An antibody Fv against a clostridial helix-turn-helix protein

The surface this antibody covers is a patch of helices and loops on a helix-turn-helix protein from Clostridia, where oily side chains lie among charged ones. Every structure here is a model, and every effect on binding is predicted from such models, not measured.

Target: MEKSIGQVIKEERRSKNIKQVDLAKKAGISNTYLSDIENERTEPSIKTIRNIARALNIDWTQIFLLINYVNSEQEYSKETKK

Starting antibody: VH: QVQLQESGPGLVKPSETLSLTCTVSGGSISEDYVLWGWIRQPPGKGLEWIGSIIGGETTFYNPSLKSRVTISVDTSKNQFSLKMNSMTAADTAVYYCARQKLLLPRGRGSRSGIRTEYWGQGTLVTVSS VL: QSALTQPPSVSGAPGQRVAISCTGSSADIGAGITVHWYQQLPRTAPKLLIYGNSKRPSGVPDRFSGSQSGTSASLVITGLQPEDEADYFCQSIIRGKFILVFGTGTKVTVL

In silico complex, binder last:
């Protein structure tokens, strides 16, 4: 199942036990803007994605890989439950 | 409207390096969510993606070509380039530069992908001894 | 990387309907990956024809339509015209790897 960019950011932040306000501060954006990104109310620029990734200590291209997560074995098994 | 024009030599000797440049007009090479790509087509055959660059520095390459390909951007000239080492006769093809758009999912049921929006005219590169 | 499978050729008389299949796997067409289609007229560069499975760019006639189901996509041309004689390519990406994959190509012949 494909994740949105906001979902990936939120999940990575929570997995590292980082509060939303603290990530926003470290990424140099407002908490409101980060909340809008995580809740899919706005689409961030590539620059903003890079800044968030740096604040999360991950390679920004990993956000794109996590969005396009490949799990063909799990997807095949779920196709039979339709 | 964005236009793309390839330039470079049409003839390359075996084992040498191909160097092509794509000049972008009618738009900025620094546009957000845009990739700049290279695609080739051997005569009478299908399309093969070579690689693309986003954000001026992040590259994605066809794994079968990755060891000999470099794509770069010159923002001051609104251009991007392809270098491909160790050319062989199998690399004879029409080479296209392209403007591509990154599609990110924006909520439940959204789909992702990369679409090739605009293509250059293409330039034939022949590898001959 | 694997190519998407298309029939090598299809044909139809003017006014008829033709369909071009594009078959992949769950890693490239299934599971939320969009399919795009390109038209290549003889001795010209390809042109974006359908994007996002089914959307037409400005200037593309509505006799061209696209769809996707399971691990397959389809391009349909209704009201076939002589100028539709061209090669048609589908394109997707491999999920999670940012690798662009083109279909093998289909030549449409207008009889």
């Amino acid at each position: 199942m494909e994740k949105s960019i906001g979902q990936v950011i939120k999940e990575e932040r929570r997995s590292k036990n980082i509060k939303q306000v603290d990530l926003a501060k470290k990424a140099g954006i407002s908490n409101t803007y980060l909340s809008d990104i995580e809740n899919e109310r706005t689409e961030p620029s590539i620059k903003t994605i890079r800044n968030i990734a740096r604040a999360l200590n991950i390679d920004w291209t990993q956000i794109f890989l996590l969005i396009n997560y490949v799990n063909s074995e799990q997807e095949y098994s779920k196709e039979t439950k339709k | 409207q964005v236009q793309l024009q390839e330039s470079g030599p049409g003839l390359v000797k075996p084992s040498e390096t191909l160097s092509l440049t794509c000049t972008v007009s009618g738009g900025s090479i620094s546009e957000d969510y845009v990739l700049w790509g290279w695609i080739r087509q051997p005569p009478g055959k299908g399309l093969e993606w070579i690689g693309s660059i986003i954000g001026g520095e992040t590259t994605f390459y066809n794994p079968s070509l990755k060891s000999r390909v470099t794509i770069s951007v010159d923002t001051s000239k609104n251009q991007f380039s392809l270098k491909m080492n160790s050319m062989t006769a199998a690399d004879t093809a029409v080479y296209y530069c392209a403007r591509q758009k990154l599609l990110l999912p924006r909520g439940r049921g959204s789909r992702s992908g990369i679409r090739t929006e605009y293509w250059g005219q293409g330039t034939l590169v022949t590898v001959s001894s | 990387q694997s190519a998407l499978t298309q029939p090598p050729s299809v044909s139809g008389a003017p006014g008829q309907r033709v369909a071009i299949s594009c078959t992949g796997s769950s890693a490239d067409i299934g599971a939320g990956i969009t399919v795009h289609w390109y038209q290549q007229l003889p001795r010209t560069a390809p042109k974006l024809l359908i994007y996002g499975n089914s959307k037409r760019p400005s200037g593309v006639p509505d006799r061209f339509s696209g769809s996707q189901s399971g691990t397959s996509a389809s391009l349909v041309i209704t009201g076939l015209q002589p100028e539709d004689e061209a090669d048609y390519f589908c394109q997707s990406i491999i999920r999670g790897k940012f690798i662009l994959v083109f279909g093998t190509g289909t030549k449409v012949t207008v009889l």

Numbering runs sequentially along each chain, and residues not marked heavy-chain or light-chain belong to the target. At the outset, heavy-chain CDR1 lies along E43 to I46, CDR2 meets I46, R50, W60 and T61, and CDR3 reaches E2, E43, F64, I67 and N68. Light-chain CDR3 also touches F64. Each variant is compared with the parent, the best design up to that point.

1. We begin with light-chain A31M, in CDR1, where the alanine only grazes E2 and E75. Predicted binding is essentially unchanged, and the parent stays. The methionine merely brushes E75, apparently finding no oily surface to settle against.

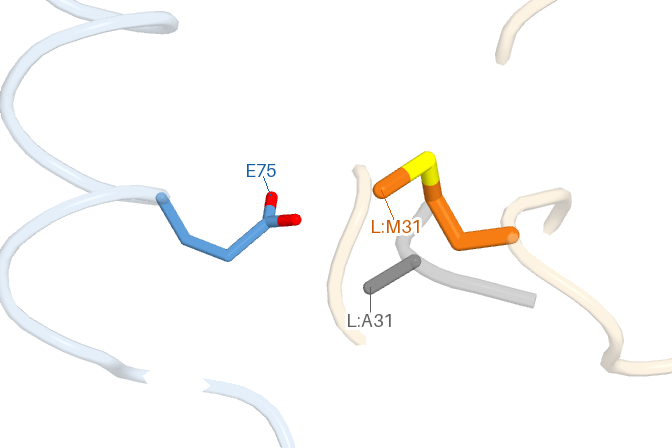
Light-chain A31M beside target E75, with the old side chain gray, the new one orange and target residues blue. Only one of the repeated predictions is pictured each time, with dashes for its possible hydrogen bonds; only those that persist from model to model count as bonds in the text.

2. Heavy-chain T58D replaces a CDR2 threonine that rests against W60. Predicted binding improves, and this variant becomes the parent. The aspartate keeps the W60 contact and forms a salt bridge with R50, while heavy-chain L102 also reaches W60. Pairing an acid with the positive arginine is the likely benefit.

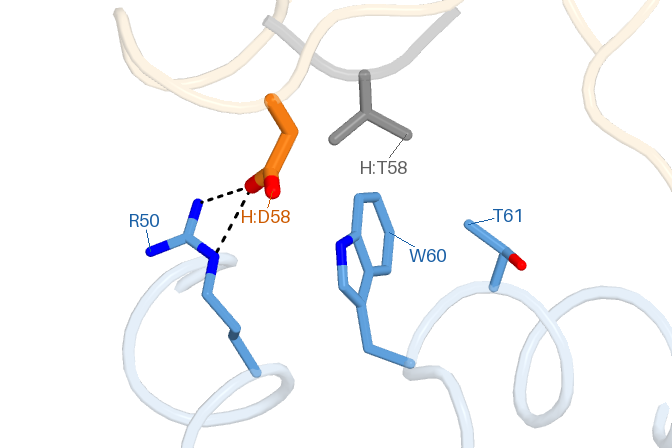
Heavy-chain T58D with target R50, W60 and T61.

3. Heavy-chain P105G removes a CDR3 proline that leans on I67 and makes a backbone hydrogen bond with I5. The prediction hardly moves, so we keep proline. Glycine only skims E2 through I5 and I67, but heavy-chain Y33 gains contact with S45, which may offset the loss.

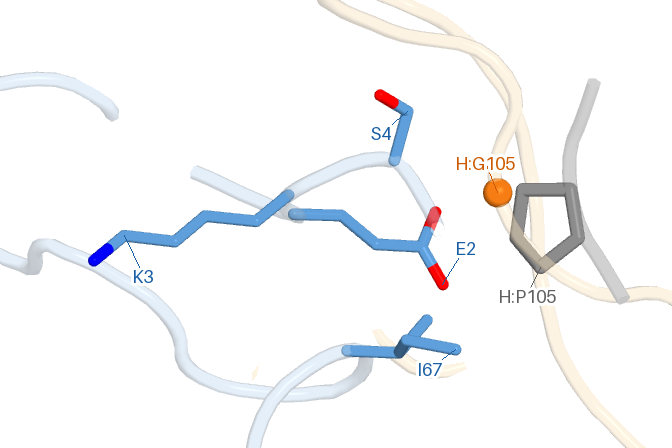
Heavy-chain P105G with target E2, K3, S4 and I67.

4. Next is heavy-chain L102S, at a CDR3 leucine lying against W60 and F64. Predicted binding is reduced, and leucine stays. Serine scarcely reaches F64, and the antibody repositions, trading several contacts elsewhere. A small polar side chain probably leaves these aromatic rings poorly covered.

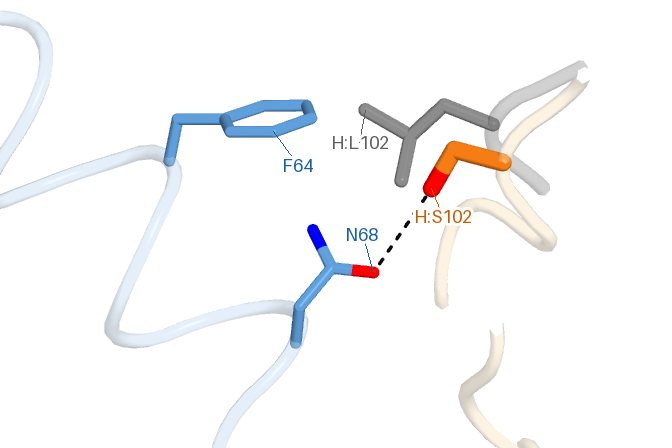
Heavy-chain L102S with target F64 and N68, the old binder superimposed on the new pose.

5. Heavy-chain L102Q puts a longer polar residue in place of that same leucine against W60 and F64. This too lowers predicted binding and is dropped. Glutamine touches F64 and N68 but not W60, the antibody moves, and light-chain I93 and F98 lose F64 and W60, respectively. Together, the two variants suggest that this position needs hydrophobic character as well as reach.

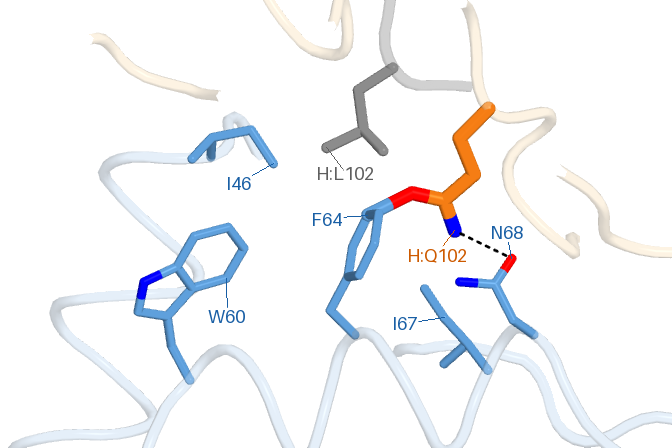
Heavy-chain L102Q with target I46, W60, F64, I67 and N68.

6. Light-chain S26R changes a CDR1 serine that has no lasting contact with the target. We see no real change in predicted binding, and serine remains. The arginine does form a salt bridge with E79, near the target's C-terminus, but such a peripheral pair may gain little over contact with water.

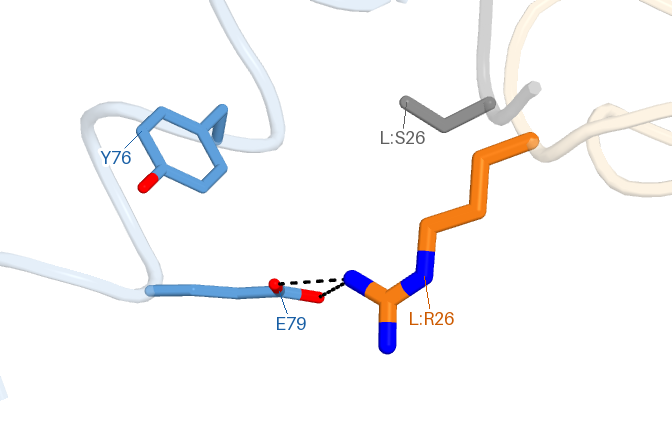
Light-chain S26R with target Y76 and E79.

7. Light-chain S26I tries a branched hydrophobic residue at the same unengaged serine. Again predicted binding holds level, and the parent stands. Isoleucine only brushes E75 and E79. Neither charge nor oily bulk seems to matter much at this edge.

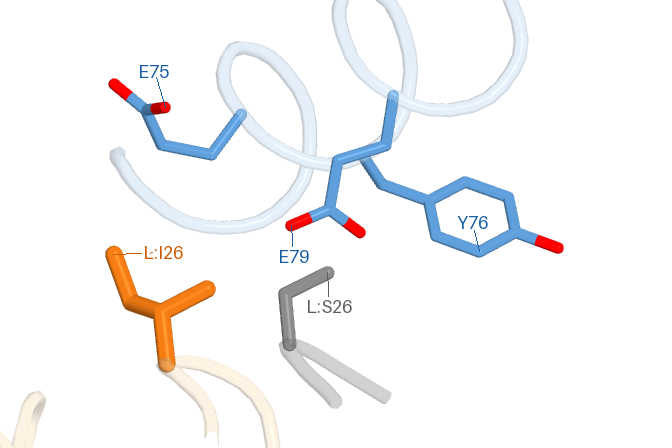
Light-chain S26I with target E75, Y76 and E79.

8. Back in heavy-chain CDR3, G107R adds a side chain where glycine grazes S4. The result is improved predicted binding, and we carry it forward. The arginine itself only skims S4 and E40, but heavy-chain R108 now lies against M1, and heavy-chain G109 makes a backbone hydrogen bond with E2. The benefit may be indirect, with the loop settling along the target's N-terminus once a flexible glycine is gone.

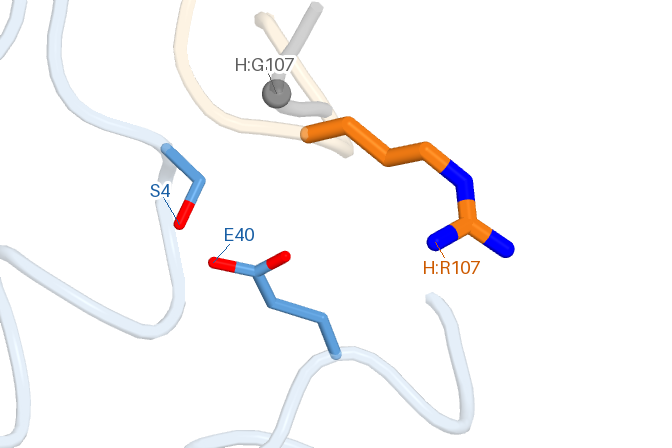
Heavy-chain G107R with target S4 and E40.

9. Next door, heavy-chain R106F replaces an arginine that contacts E43 and hydrogen-bonds to the backbone of R41. Predicted binding improves, giving us a new parent. The phenylalanine nestles against I5, E43 and P44. Covering the nonpolar isoleucine and proline with a ring is probably worth more than the lost hydrogen bond.

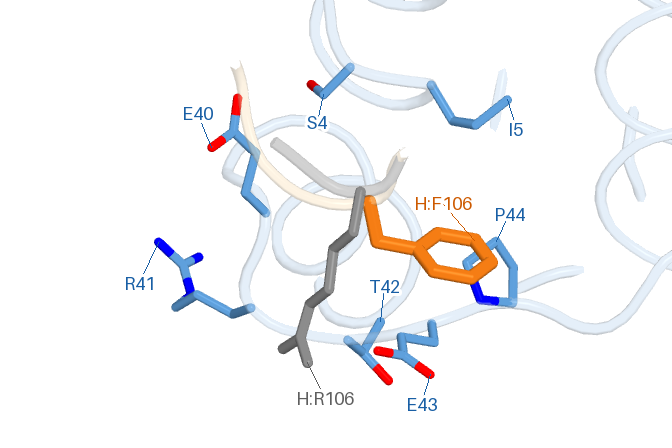
Heavy-chain R106F with target S4, I5 and E40 through P44.

10. Light-chain G32N alters a CDR1 glycine in glancing contact with E2 and N68. Predicted binding stays about where it was, so glycine is retained. Asparagine touches E2 and hydrogen-bonds to it, perhaps just replacing a bond that water would supply.

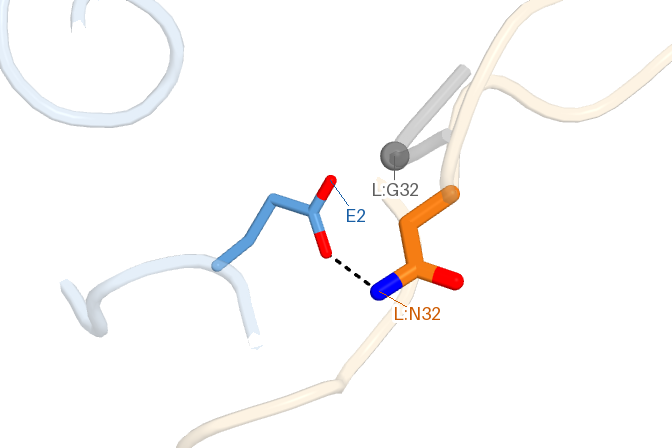
Light-chain G32N with target E2.

11. Heavy-chain R108L exchanges the CDR3 arginine that lies along M1 and Q7. Predicted binding falls, and we keep arginine. Leucine makes only faint contact with S4, Q7 and E40. It seems too short, and perhaps too oily, to span this fairly polar surface.

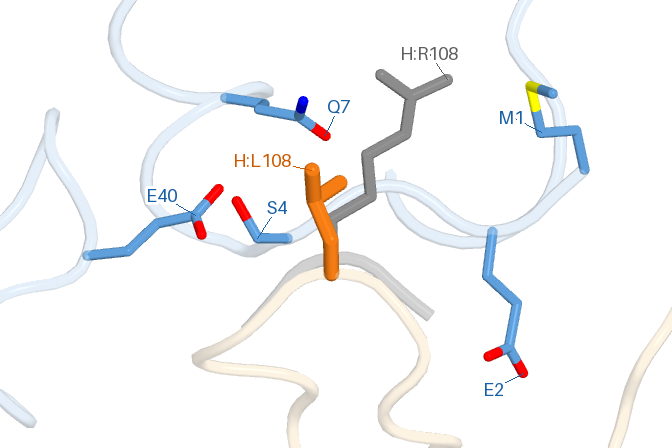
Heavy-chain R108L with target M1, E2, S4, Q7 and E40.

12. Heavy-chain F106S takes away the ring that sits against I5, E43 and P44. Predicted binding is sharply reduced, and phenylalanine stays. Serine just grazes S4, and heavy-chain P105 loses its backbone hydrogen bond with I5. A new salt bridge from heavy-chain R107 to E40 does not make up the difference. This site appears to reward bulk, with the aromatic ring the best of the three residues tried.

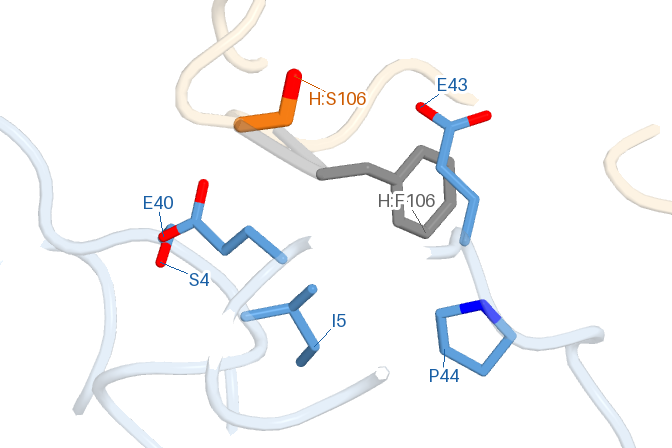
Heavy-chain F106S with target S4, I5, E40, E43 and P44.

13. Heavy-chain L104T shortens a CDR3 leucine that touches I5 and F64. The variant has reduced predicted binding and is set aside. Threonine touches the same residues, so its contacts alone do not explain the drop. It may fill this hydrophobic space less well, and light-chain I93 also loses contact with F64.

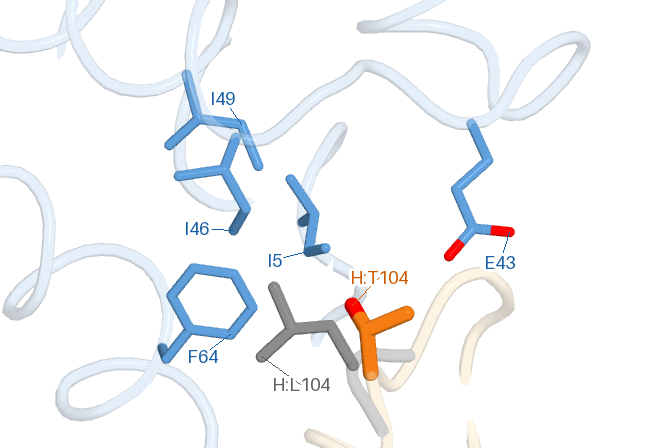
Heavy-chain L104T with target I5, E43, I46, I49 and F64.

14. We return to heavy-chain P105G in the current parent, where proline still meets I67 and bonds to the I5 backbone. This time predicted binding is reduced, and proline remains. Glycine keeps the hydrogen bond but loses I67. Since the same mutation was neutral earlier, the proline's contact or stiffness may matter more with heavy-chain F106 and R107 beside it.

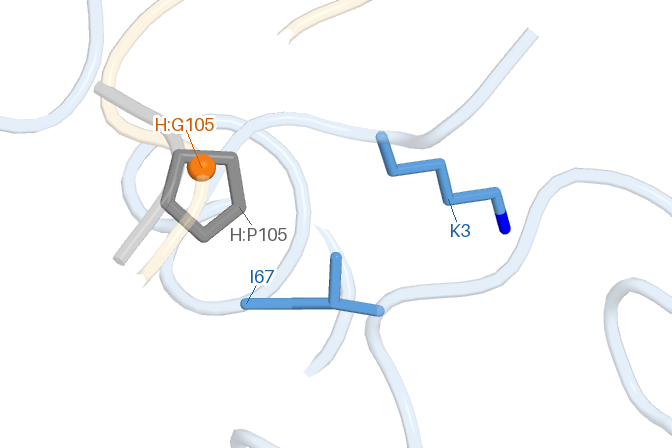
Heavy-chain P105G with target K3 and I67.

15. Heavy-chain Y33I replaces a CDR1 tyrosine that lies over S45 and I46 and hydrogen-bonds to the backbone of P44. Predicted binding drops steeply, so tyrosine is kept. Isoleucine retains only I46, and the antibody sits differently on the target. The tyrosine likely anchors this region by combining a broad ring with a hydroxyl, and isoleucine has neither.

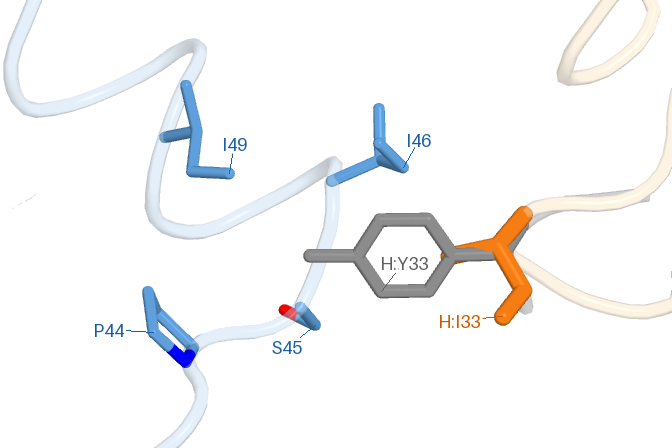
Heavy-chain Y33I with target P44, S45, I46 and I49.

16. Heavy-chain D58I replaces the aspartate that pairs with R50 and both touches and hydrogen-bonds to W60. Here predicted binding is reduced, and aspartate stays. Isoleucine lies against W60 and T61 but can form neither polar bond. As with the original threonine, contact with the tryptophan seems to be worth less without a charge to meet R50.

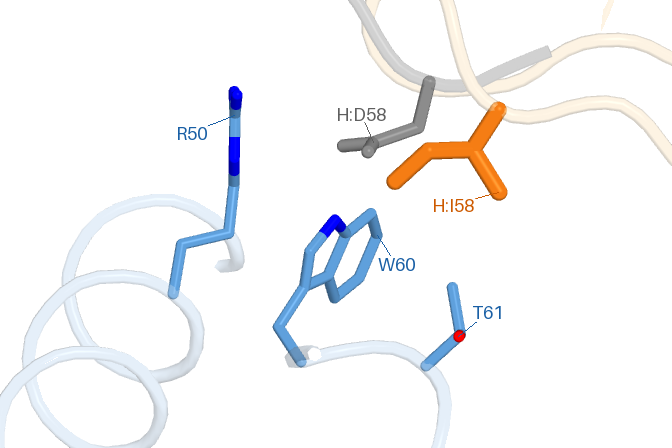
Heavy-chain D58I with target R50, W60 and T61.

The best design overall is variant 9, which carries heavy-chain T58D, G107R and R106F. Its predicted binding is greatly improved over the start, though the modelled interface is only moderately certain.

Final antibody: VH: QVQLQESGPGLVKPSETLSLTCTVSGGSISEDYVLWGWIRQPPGKGLEWIGSIIGGEDTFYNPSLKSRVTISVDTSKNQFSLKMNSMTAADTAVYYCARQKLLLPFRRGSRSGIRTEYWGQGTLVTVSS VL: QSALTQPPSVSGAPGQRVAISCTGSSADIGAGITVHWYQQLPRTAPKLLIYGNSKRPSGVPDRFSGSQSGTSASLVITGLQPEDEADYFCQSIIRGKFILVFGTGTKVTVL

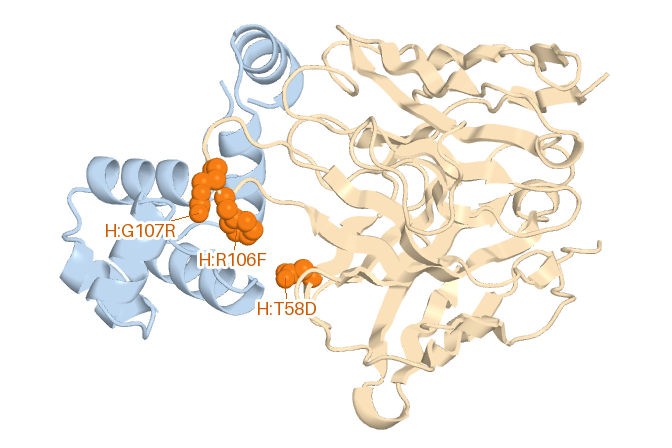
The final complex, with the target pale blue, the binder pale orange and the side chains that differ from the start as orange spheres.

So what does this target want from a binder? The predictions favor hydrophobic cover for W60, F64 and I5, supplied by heavy-chain L102 and L104, and a large ring against I5 and P44, supplied by heavy-chain F106. They favor polar groups at specific places: an acid at heavy-chain 58 facing R50, and a tyrosine at heavy-chain 33 bonding to the P44 backbone. Along the target's N-terminus, they favor proline at heavy-chain 105 and arginines at heavy-chain 107 and 108.

They argue against small or polar replacements for the hydrophobic residues, and against oily replacements for the acid, the tyrosine or heavy-chain R108. In light-chain CDR1, even a new salt bridge or hydrogen bond leaves predicted binding about the same.